# Mutating a nanobody against a phage integrase SAM-like domain-containing protein

The target is a phage integrase SAM-like domain-containing protein from Bacillaceae.

Target sequence: MQLEETIEEYFYHCMDKGFTPKIMKNKRQEIKQIKEFLQEKRGIRELESISVHDLKAYIRLKQKSGLKLEGIVSMWKIIAAFFSWCEKKEYIKENIAKKWKHQRRLIRF

Starting nanobody, numbered sequentially along the chain: QVQLVESGGGLVQAGGSLRLSCAASGRTFSTLIMAWFRQAPGKEREFVAAVGLAGRTKYADSVKGRFTISRDNAKNTVFLQMNSLKPEDTAVYYCAADDIFKGGFDGGEPDYWGQGTQVTVSS

Predicted structure:
């Protein structure tokens, strides 16, 4: 399943849930950035090809760029919500973001 | 930036058919939702049809069952097949595009527009 197609469906889902325009802008921005990382730096274009290791690599990139812990946690909530929705839709077998869910204090270089 | 170029307009008799094409260039087509709008003389521009990345379509009520939107992602092209044309379909038809990450579908105008192609349906 192509990543962009899944993201489009997720944004329709989010709009149907009644999120504010500001929340939607934040979701679009954060999801765009990880999509670009996966496609350009990891060579991943399909949803089911994303692994925990790819998510770990993205978090490390954002830490190295100087994003503060609060920013990392906020970004992670948005990304994890997307993967949780993908699991609920049965587009992926398991939520790879849950494997990272309780380790925010352990996000380090 | 995205450039959109329409083609396939012309003169046709009522009951006839036309197929419009829109070629997109300059950016990745894969994040664009594609749409057709039209503007008749003296009227405001109106929505005709849209197609999403996964092929989900939406149509104005006035064209449902007569018009079909489709996309060819390999060719960066969107099409509008117009059947059972009526004089009321006479308009300039515009290709439009919206990037899923820019939020134009949150109630704003599409991000990109073509120059339009004239469709004239004679009775």
């Amino acid at each position: 399943m192509q990543l962009e197609e899944t993201i489009e469906e997720y944004f329709y889902h989010c709009m149907d849930k009644g999120f504010t325009p500001k929340i939607m802008k934040n979701k679009r921005q954060e999801i765009k950035q990880i999509k670009e990382f996966l496609q350009e730096k990891r060579g991943i274009r399909e949803l089911e090809s994303i692994s925990v290791h790819d998510l770990k690599a993205y978090i490390r990139l954002k830490q190295k760029s100087g994003l503060k812990l609060e920013g990392i946690v906020s970004m992670w909530k948005i990304i994890a919500a997307f993967f949780s929705w993908c699991e609920k839709k049965e587009y992926i077998k398991e939520n790879i973001a849950k494997k990272w869910k309780h380790q925010r204090r352990l996000i380090r270089f | 930036q995205v450039q959109l170029v329409e083609s396939g307009g012309g003169l046709v008799q009522a009951g006839g058919s036309l197929r419009l094409s829109c070629a997109a260039s300059g950016r990745t087509f894969s994040t664009l939702i594609m749409a057709w709008f039209r503007q008749a003389p003296g009227k405001e521009r109106e929505f005709v049809a849209a197609v999403g990345l996964a092929g989900r379509t939406k149509y104005a009520d006035s064209v449902k069952g007569r018009f079909t939107i489709s996309r060819d992602n390999a060719k960066n092209t969107v099409f509008l097949q117009m059947n059972s044309l009526k004089p009321e379909d006479t308009a300039v038809y515009y290709c439009a595009a919206d990037d899923i990450f820019k939020g134009g579908f949150d109630g704003g105008e599409p991000d990109y527009w073509g120059q339009g192609t004239q469709v004239t349906v004679s009775s």

However plausible they look, all structures and binding effects here are computed, not measured.

## 1. A54→R/I100→Q/G103→W

What happens when the nanobody takes A54→R/I100→Q/G103→W in CDR2 and CDR3?

Result: The mutant is predicted to bind far worse. In the parent sequence, A54 rests against target E5, I100 meets target E8 and makes a backbone hydrogen bond to target R28, and G103 grazes that arginine. The mutant cannot be placed reliably, so its contacts are unknown.

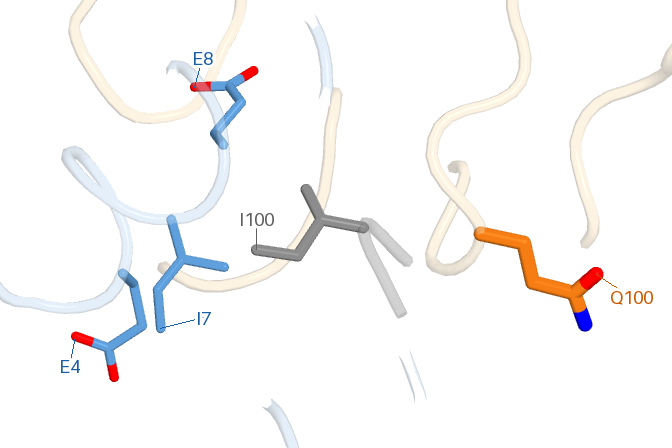
I100→Q overlaid on the parent pose near target E4, I7 and E8, with the old side chain gray, the new one orange and target residues blue. The close-ups each come from a single predicted structure, whose polar contacts are dashed; the description keeps to bonds found in a majority of the models.

## 2. L53→I/K102→R/D106→E

How do the conservative swaps L53→I/K102→R/D106→E fare?

Result: The mutant ranks about the same, and the parent sequence stays. I53 keeps leucine's contacts with target E4, E5 and E8. Like aspartate, E106 touches target M15 and forms a salt bridge with target R28, which residue 102 now brushes. Similar chemistry appears to do similar work.

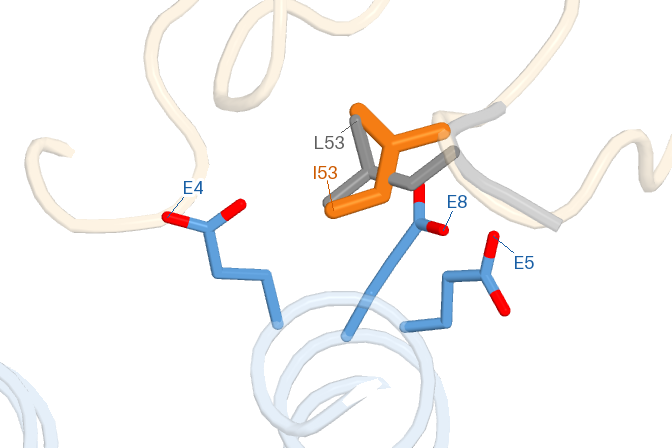
L53→I beside target E4, E5 and E8.

## 3. I33→L/I100→Y/G103→A

What does I33→L/I100→Y/G103→A do in CDR1 and CDR3?

Result: It underperforms badly in silico. Both original isoleucines lie against target E8, whereas the mutant has no dependable binding geometry. Reshaping them may spoil that fit, though losing glycine's flexibility could also matter.

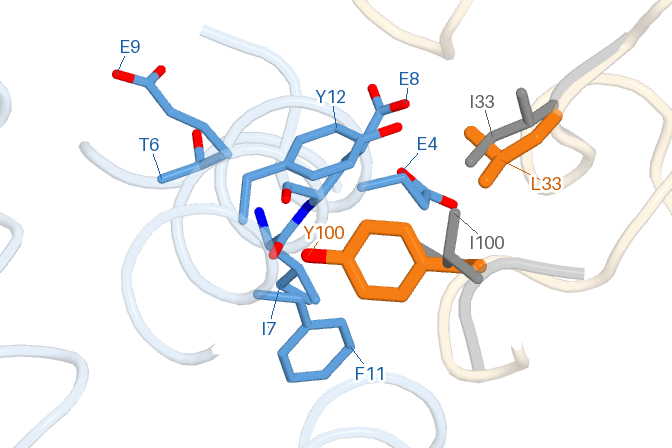
I100→Y and I33→L overlaid on the parent pose near target E4, I7, E8 and Y12.

## 4. A54→D/R56→Y/D106→W

What follows from redistributing charge with A54→D/R56→Y/D106→W?

Result: The calculation strongly disfavors it and yields no trustworthy complex. Aspartate at 54 would face the like-charged target E5, and tryptophan cannot reproduce D106's salt bridge to target R28. The original R56 only skims target Y12.

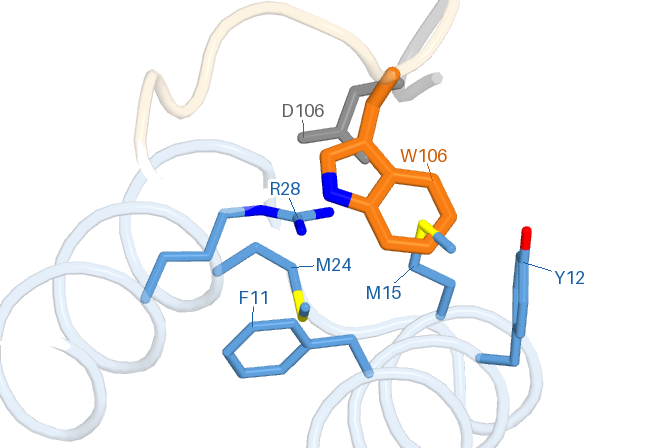
D106→W overlaid on the parent pose near target M15, M24 and R28.

## 5. A54→K/I100→W/D106→I

How does A54→K/I100→W/D106→I compare?

Result: It ranks far worse, with its position on the target unresolved. Lysine could in principle complement target E5, but isoleucine gives up the charge pairing with target R28, and tryptophan may crowd target E8.

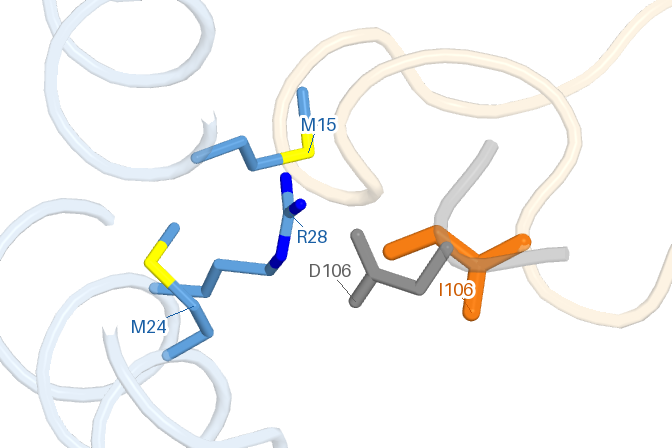
D106→I overlaid on the parent pose near target M15, M24 and R28.

## 6. A54→Y/G103→Y/D106→L

What about two tyrosines and a leucine, A54→Y/G103→Y/D106→L?

Result: Affinity is expected to fall sharply. No reliable contacts emerge. Rings may not fit where tiny residues approach target E5 and R28, and leucine cannot form a salt bridge.

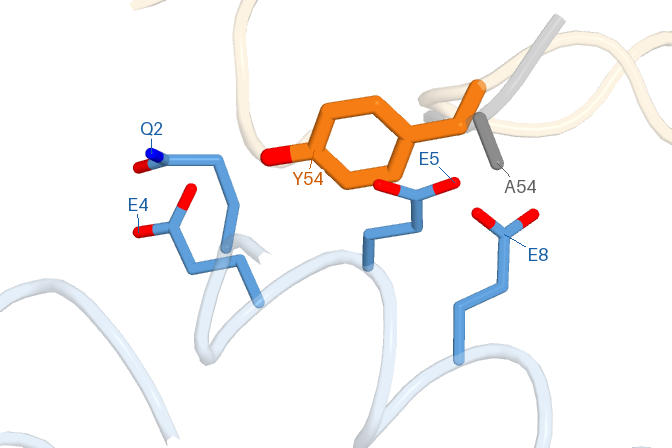
A54→Y beside target Q2, E4, E5 and E8.

## 7. I33→R/F101→E

What if two hydrophobic residues become charged, as in I33→R/F101→E?

Result: Predicted binding is far worse, without a credible docked arrangement. In the parent sequence, F101 nestles among target I7, F11, R28, I31, K32 and K35. Burying glutamate among these nonpolar groups and long side-chain stems is probably costly, although the change beside target E8 at 33 may contribute.

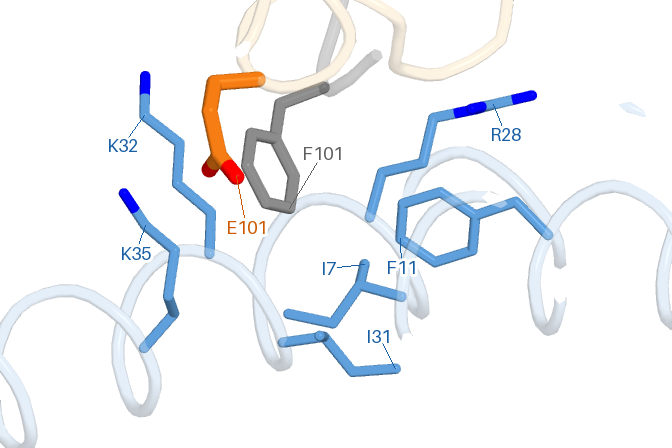
F101→E overlaid on the parent pose among target I7, F11, R28, I31, K32 and K35.

## 8. I100→R/F101→W

How does CDR3 respond to the larger pair I100→R/F101→W?

Result: The mutant ranks far below the parent sequence, and its placement is uncertain. Tryptophan stays aromatic but may fit phenylalanine's pocket poorly, while arginine brings positive charge near target R28 as well as target E8.

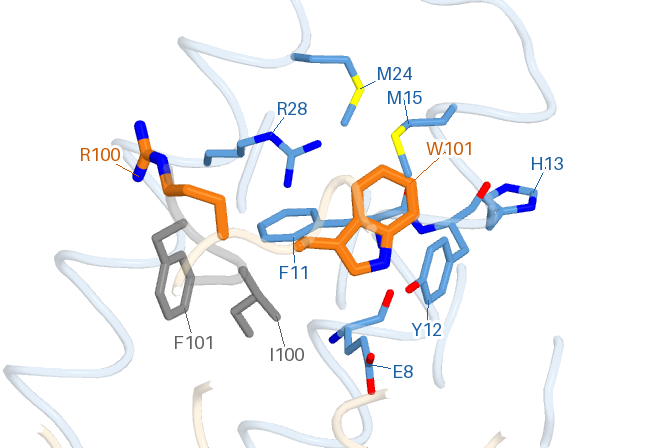
I100→R/F101→W overlaid on the parent pose near target E8, F11, Y12 and R28.

## 9. S30→E/L53→R/I100→Y

What comes of changing every CDR with S30→E/L53→R/I100→Y?

Result: It is heavily disfavored by the calculation, which settles on no clear interface. S30 originally hydrogen-bonds to target E4, which could repel glutamate. The other mutations replace aliphatic side chains lying against target E8.

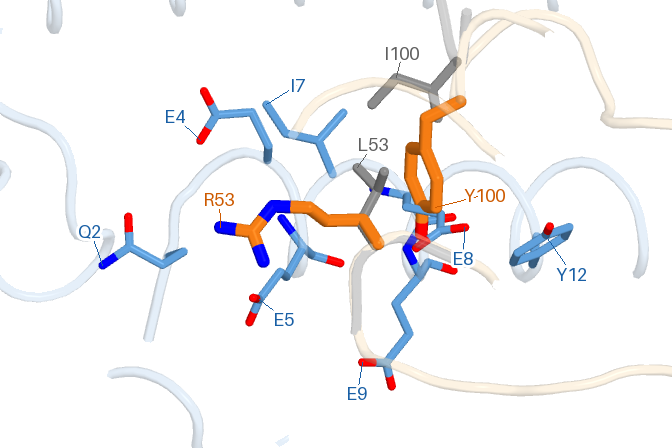
I100→Y and L53→R overlaid on the parent pose near target E4, E5, I7 and E8.

## 10. S30→D/I33→L/R56→Y

With CDR3 untouched, how does S30→D/I33→L/R56→Y perform?

Result: It underperforms by a wide margin in silico. An acid again replaces the serine bonded to target E4, and the residues near target E8 and Y12 change too. Without a reliable complex, repulsion is only one possible cause.

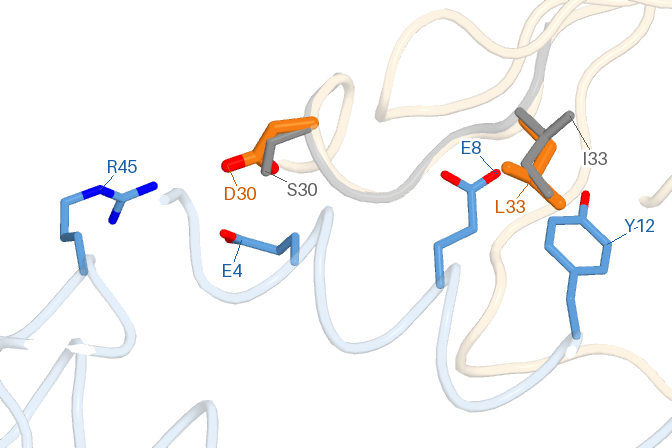
I33→L and S30→D overlaid on the parent pose near target E4, E8 and Y12.

## 11. L53→M/G103→E

Where does L53→M/G103→E land?

Result: It is expected to reduce affinity greatly, and its contacts cannot be assigned. Glutamate might seem suited to nearby target R28, but the loop may need glycine. Methionine could also fit less well along target E4, E5 and E8.

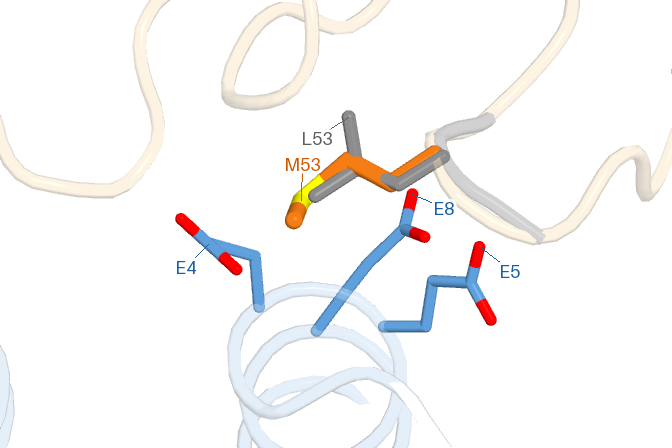
L53→M overlaid on the parent pose near target E4, E5 and E8.

## 12. L53→I/D98→I/P110→Y

What is the effect of L53→I/D98→I/P110→Y?

Result: The mutant is predicted to bind better and becomes the parent sequence. I53 preserves the contacts with target E4, E5 and E8, including the backbone hydrogen bond to E8. CDR3 positions 98 and 110 have no persistent target contact before or after, yet nanobody R56 gains a salt bridge to target E9. Since L53→I also appears in the neutral second mutant, an indirect effect on loop shape is plausible, but no mutation is isolated.

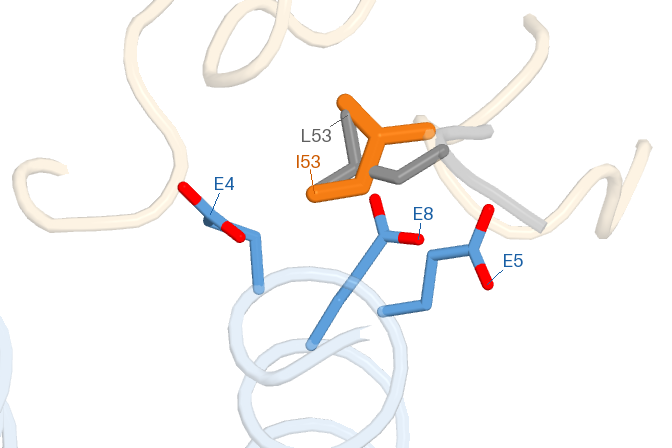
L53→I against target E4, E5 and E8.

## 13. F101→L/G103→T

How does this parent sequence take F101→L/G103→T?

Result: The mutant ranks far worse and finds no convincing seat on the target. Leucine may underfill the pocket around target I7, F11 and I31, and branched threonine may constrain the loop beside target R28.

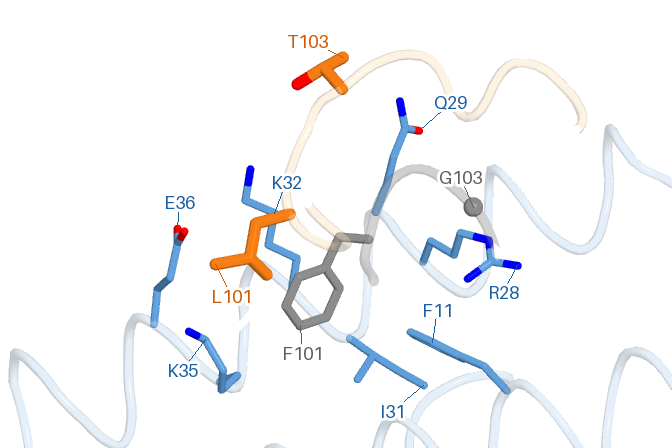
F101→L/G103→T overlaid on the parent pose near target F11, R28, I31 and K32.

## 14. I33→T/K102→R

What does I33→T/K102→R bring?

Result: It outperforms the parent sequence in silico, and both mutations carry forward. I33 lightly touches target E8 and Y12, while the smaller, polar threonine brushes only E8. Residue 102 grazes target R28 either way, but neighboring G103 gains a backbone hydrogen bond to it. That bond may explain the gain, though either mutation could be responsible.

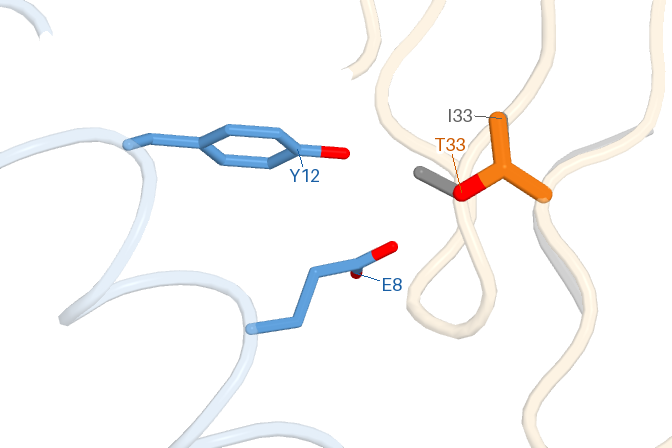
I33→T beside target E8 and Y12.

## 15. T33→I/D106→E/Y110→P

What if two reversions accompany a longer acid, in T33→I/D106→E/Y110→P?

Result: The mutant ranks worse and is set aside. D106 has no lasting target contact in the current parent sequence, whereas E106 reaches target M24 and forms a salt bridge with target R28. I33 sits more firmly on target E8, nanobody S30 and F105 gain contacts, and position 110 stays off the interface. However, I100 and G103 lose their backbone hydrogen bonds to target R28, and nanobody T31 leaves target E4. These losses may outweigh the additions.

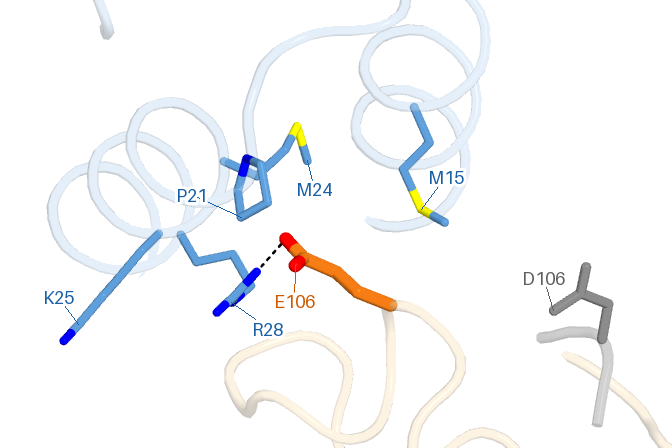
D106→E near target M15, M24 and R28, with the parent overlaid on the mutant's pose.

## 16. I100→L/G104→Q

How does the CDR3 pair I100→L/G104→Q fare?

Result: It is strongly disfavored by the calculation. L100 retains isoleucine's interactions and adds target I7 and F11. Where G104 only skims the surface, glutamine lies against target Y12, M15 and R28 and hydrogen-bonds to that arginine. Yet G103's bond to target R28 and T31's contact with target E4 disappear, suggesting that the added contacts disturb a better arrangement.

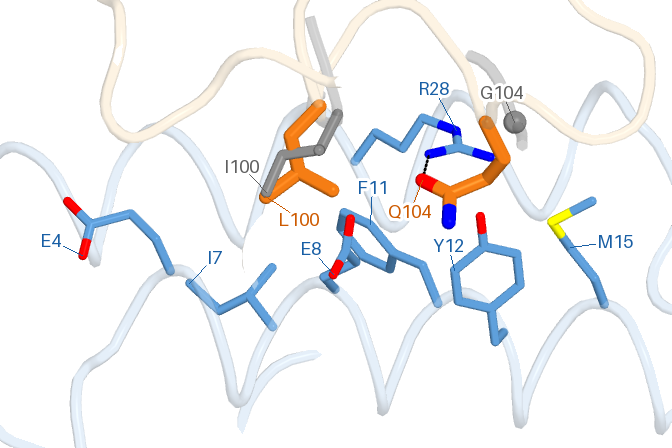
I100→L/G104→Q among target I7, E8, F11, Y12, M15 and R28.

## 17. F101→W/G104→S

What happens with F101→W/G104→S?

Result: The mutant is predicted to bind far worse. W101 touches the same target residues as phenylalanine, and S104 brushes target M15 and R28 as glycine does. Nanobody T31 loses target E4, but the contacts hardly explain so large a drop.

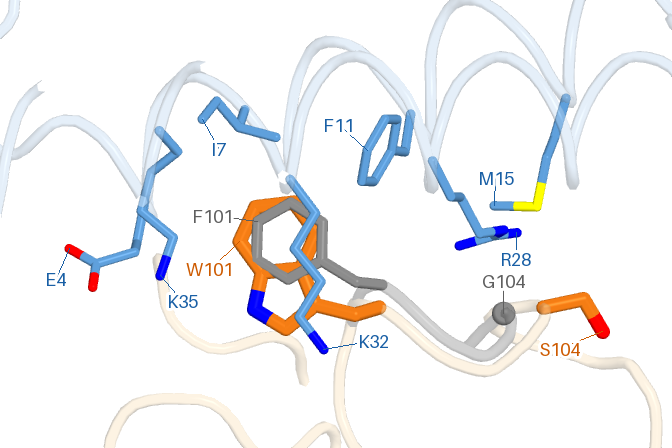
F101→W/G104→S near target I7, F11, M15, R28, K32 and K35.

## What the target asks of a binder

The best design is mutant 14, which carries I33→T/L53→I/D98→I/K102→R/P110→Y. It ranks far better than the starting nanobody, and its interface is predicted with confidence.

Final sequence: QVQLVESGGGLVQAGGSLRLSCAASGRTFSTLTMAWFRQAPGKEREFVAAVGIAGRTKYADSVKGRFTISRDNAKNTVFLQMNSLKPEDTAVYYCAAIDIFRGGFDGGEYDYWGQGTQVTVSS

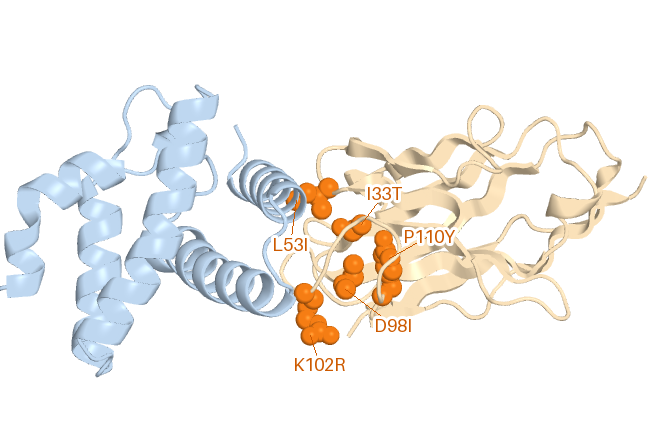
The final complex, with the target pale blue, the nanobody pale orange and side chains that differ from the start as orange spheres.

The predictions favor phenylalanine at nanobody position 101, seated among the helical target residues I7, F11, I31, K32 and K35. Around it they favor isoleucine at 100 and glycines at 103 and 104, with backbone hydrogen bonds from 100 and 103 to target R28, and aromatic F105 against target Y12.

Along the target's acidic stretch of E4, E5, E8 and E9, the preferred nanobody residues are compact T31, a branched aliphatic side chain at 53, small A54 and positively charged R56.

The calculations disfavor mutants that put an acid at 30, enlarge A54, or replace I100, F101, G103 or G104, though each such change comes with others. Added contacts alone do not ensure a better ranking. The predicted gains come from conservative or peripheral mutations that leave this core intact.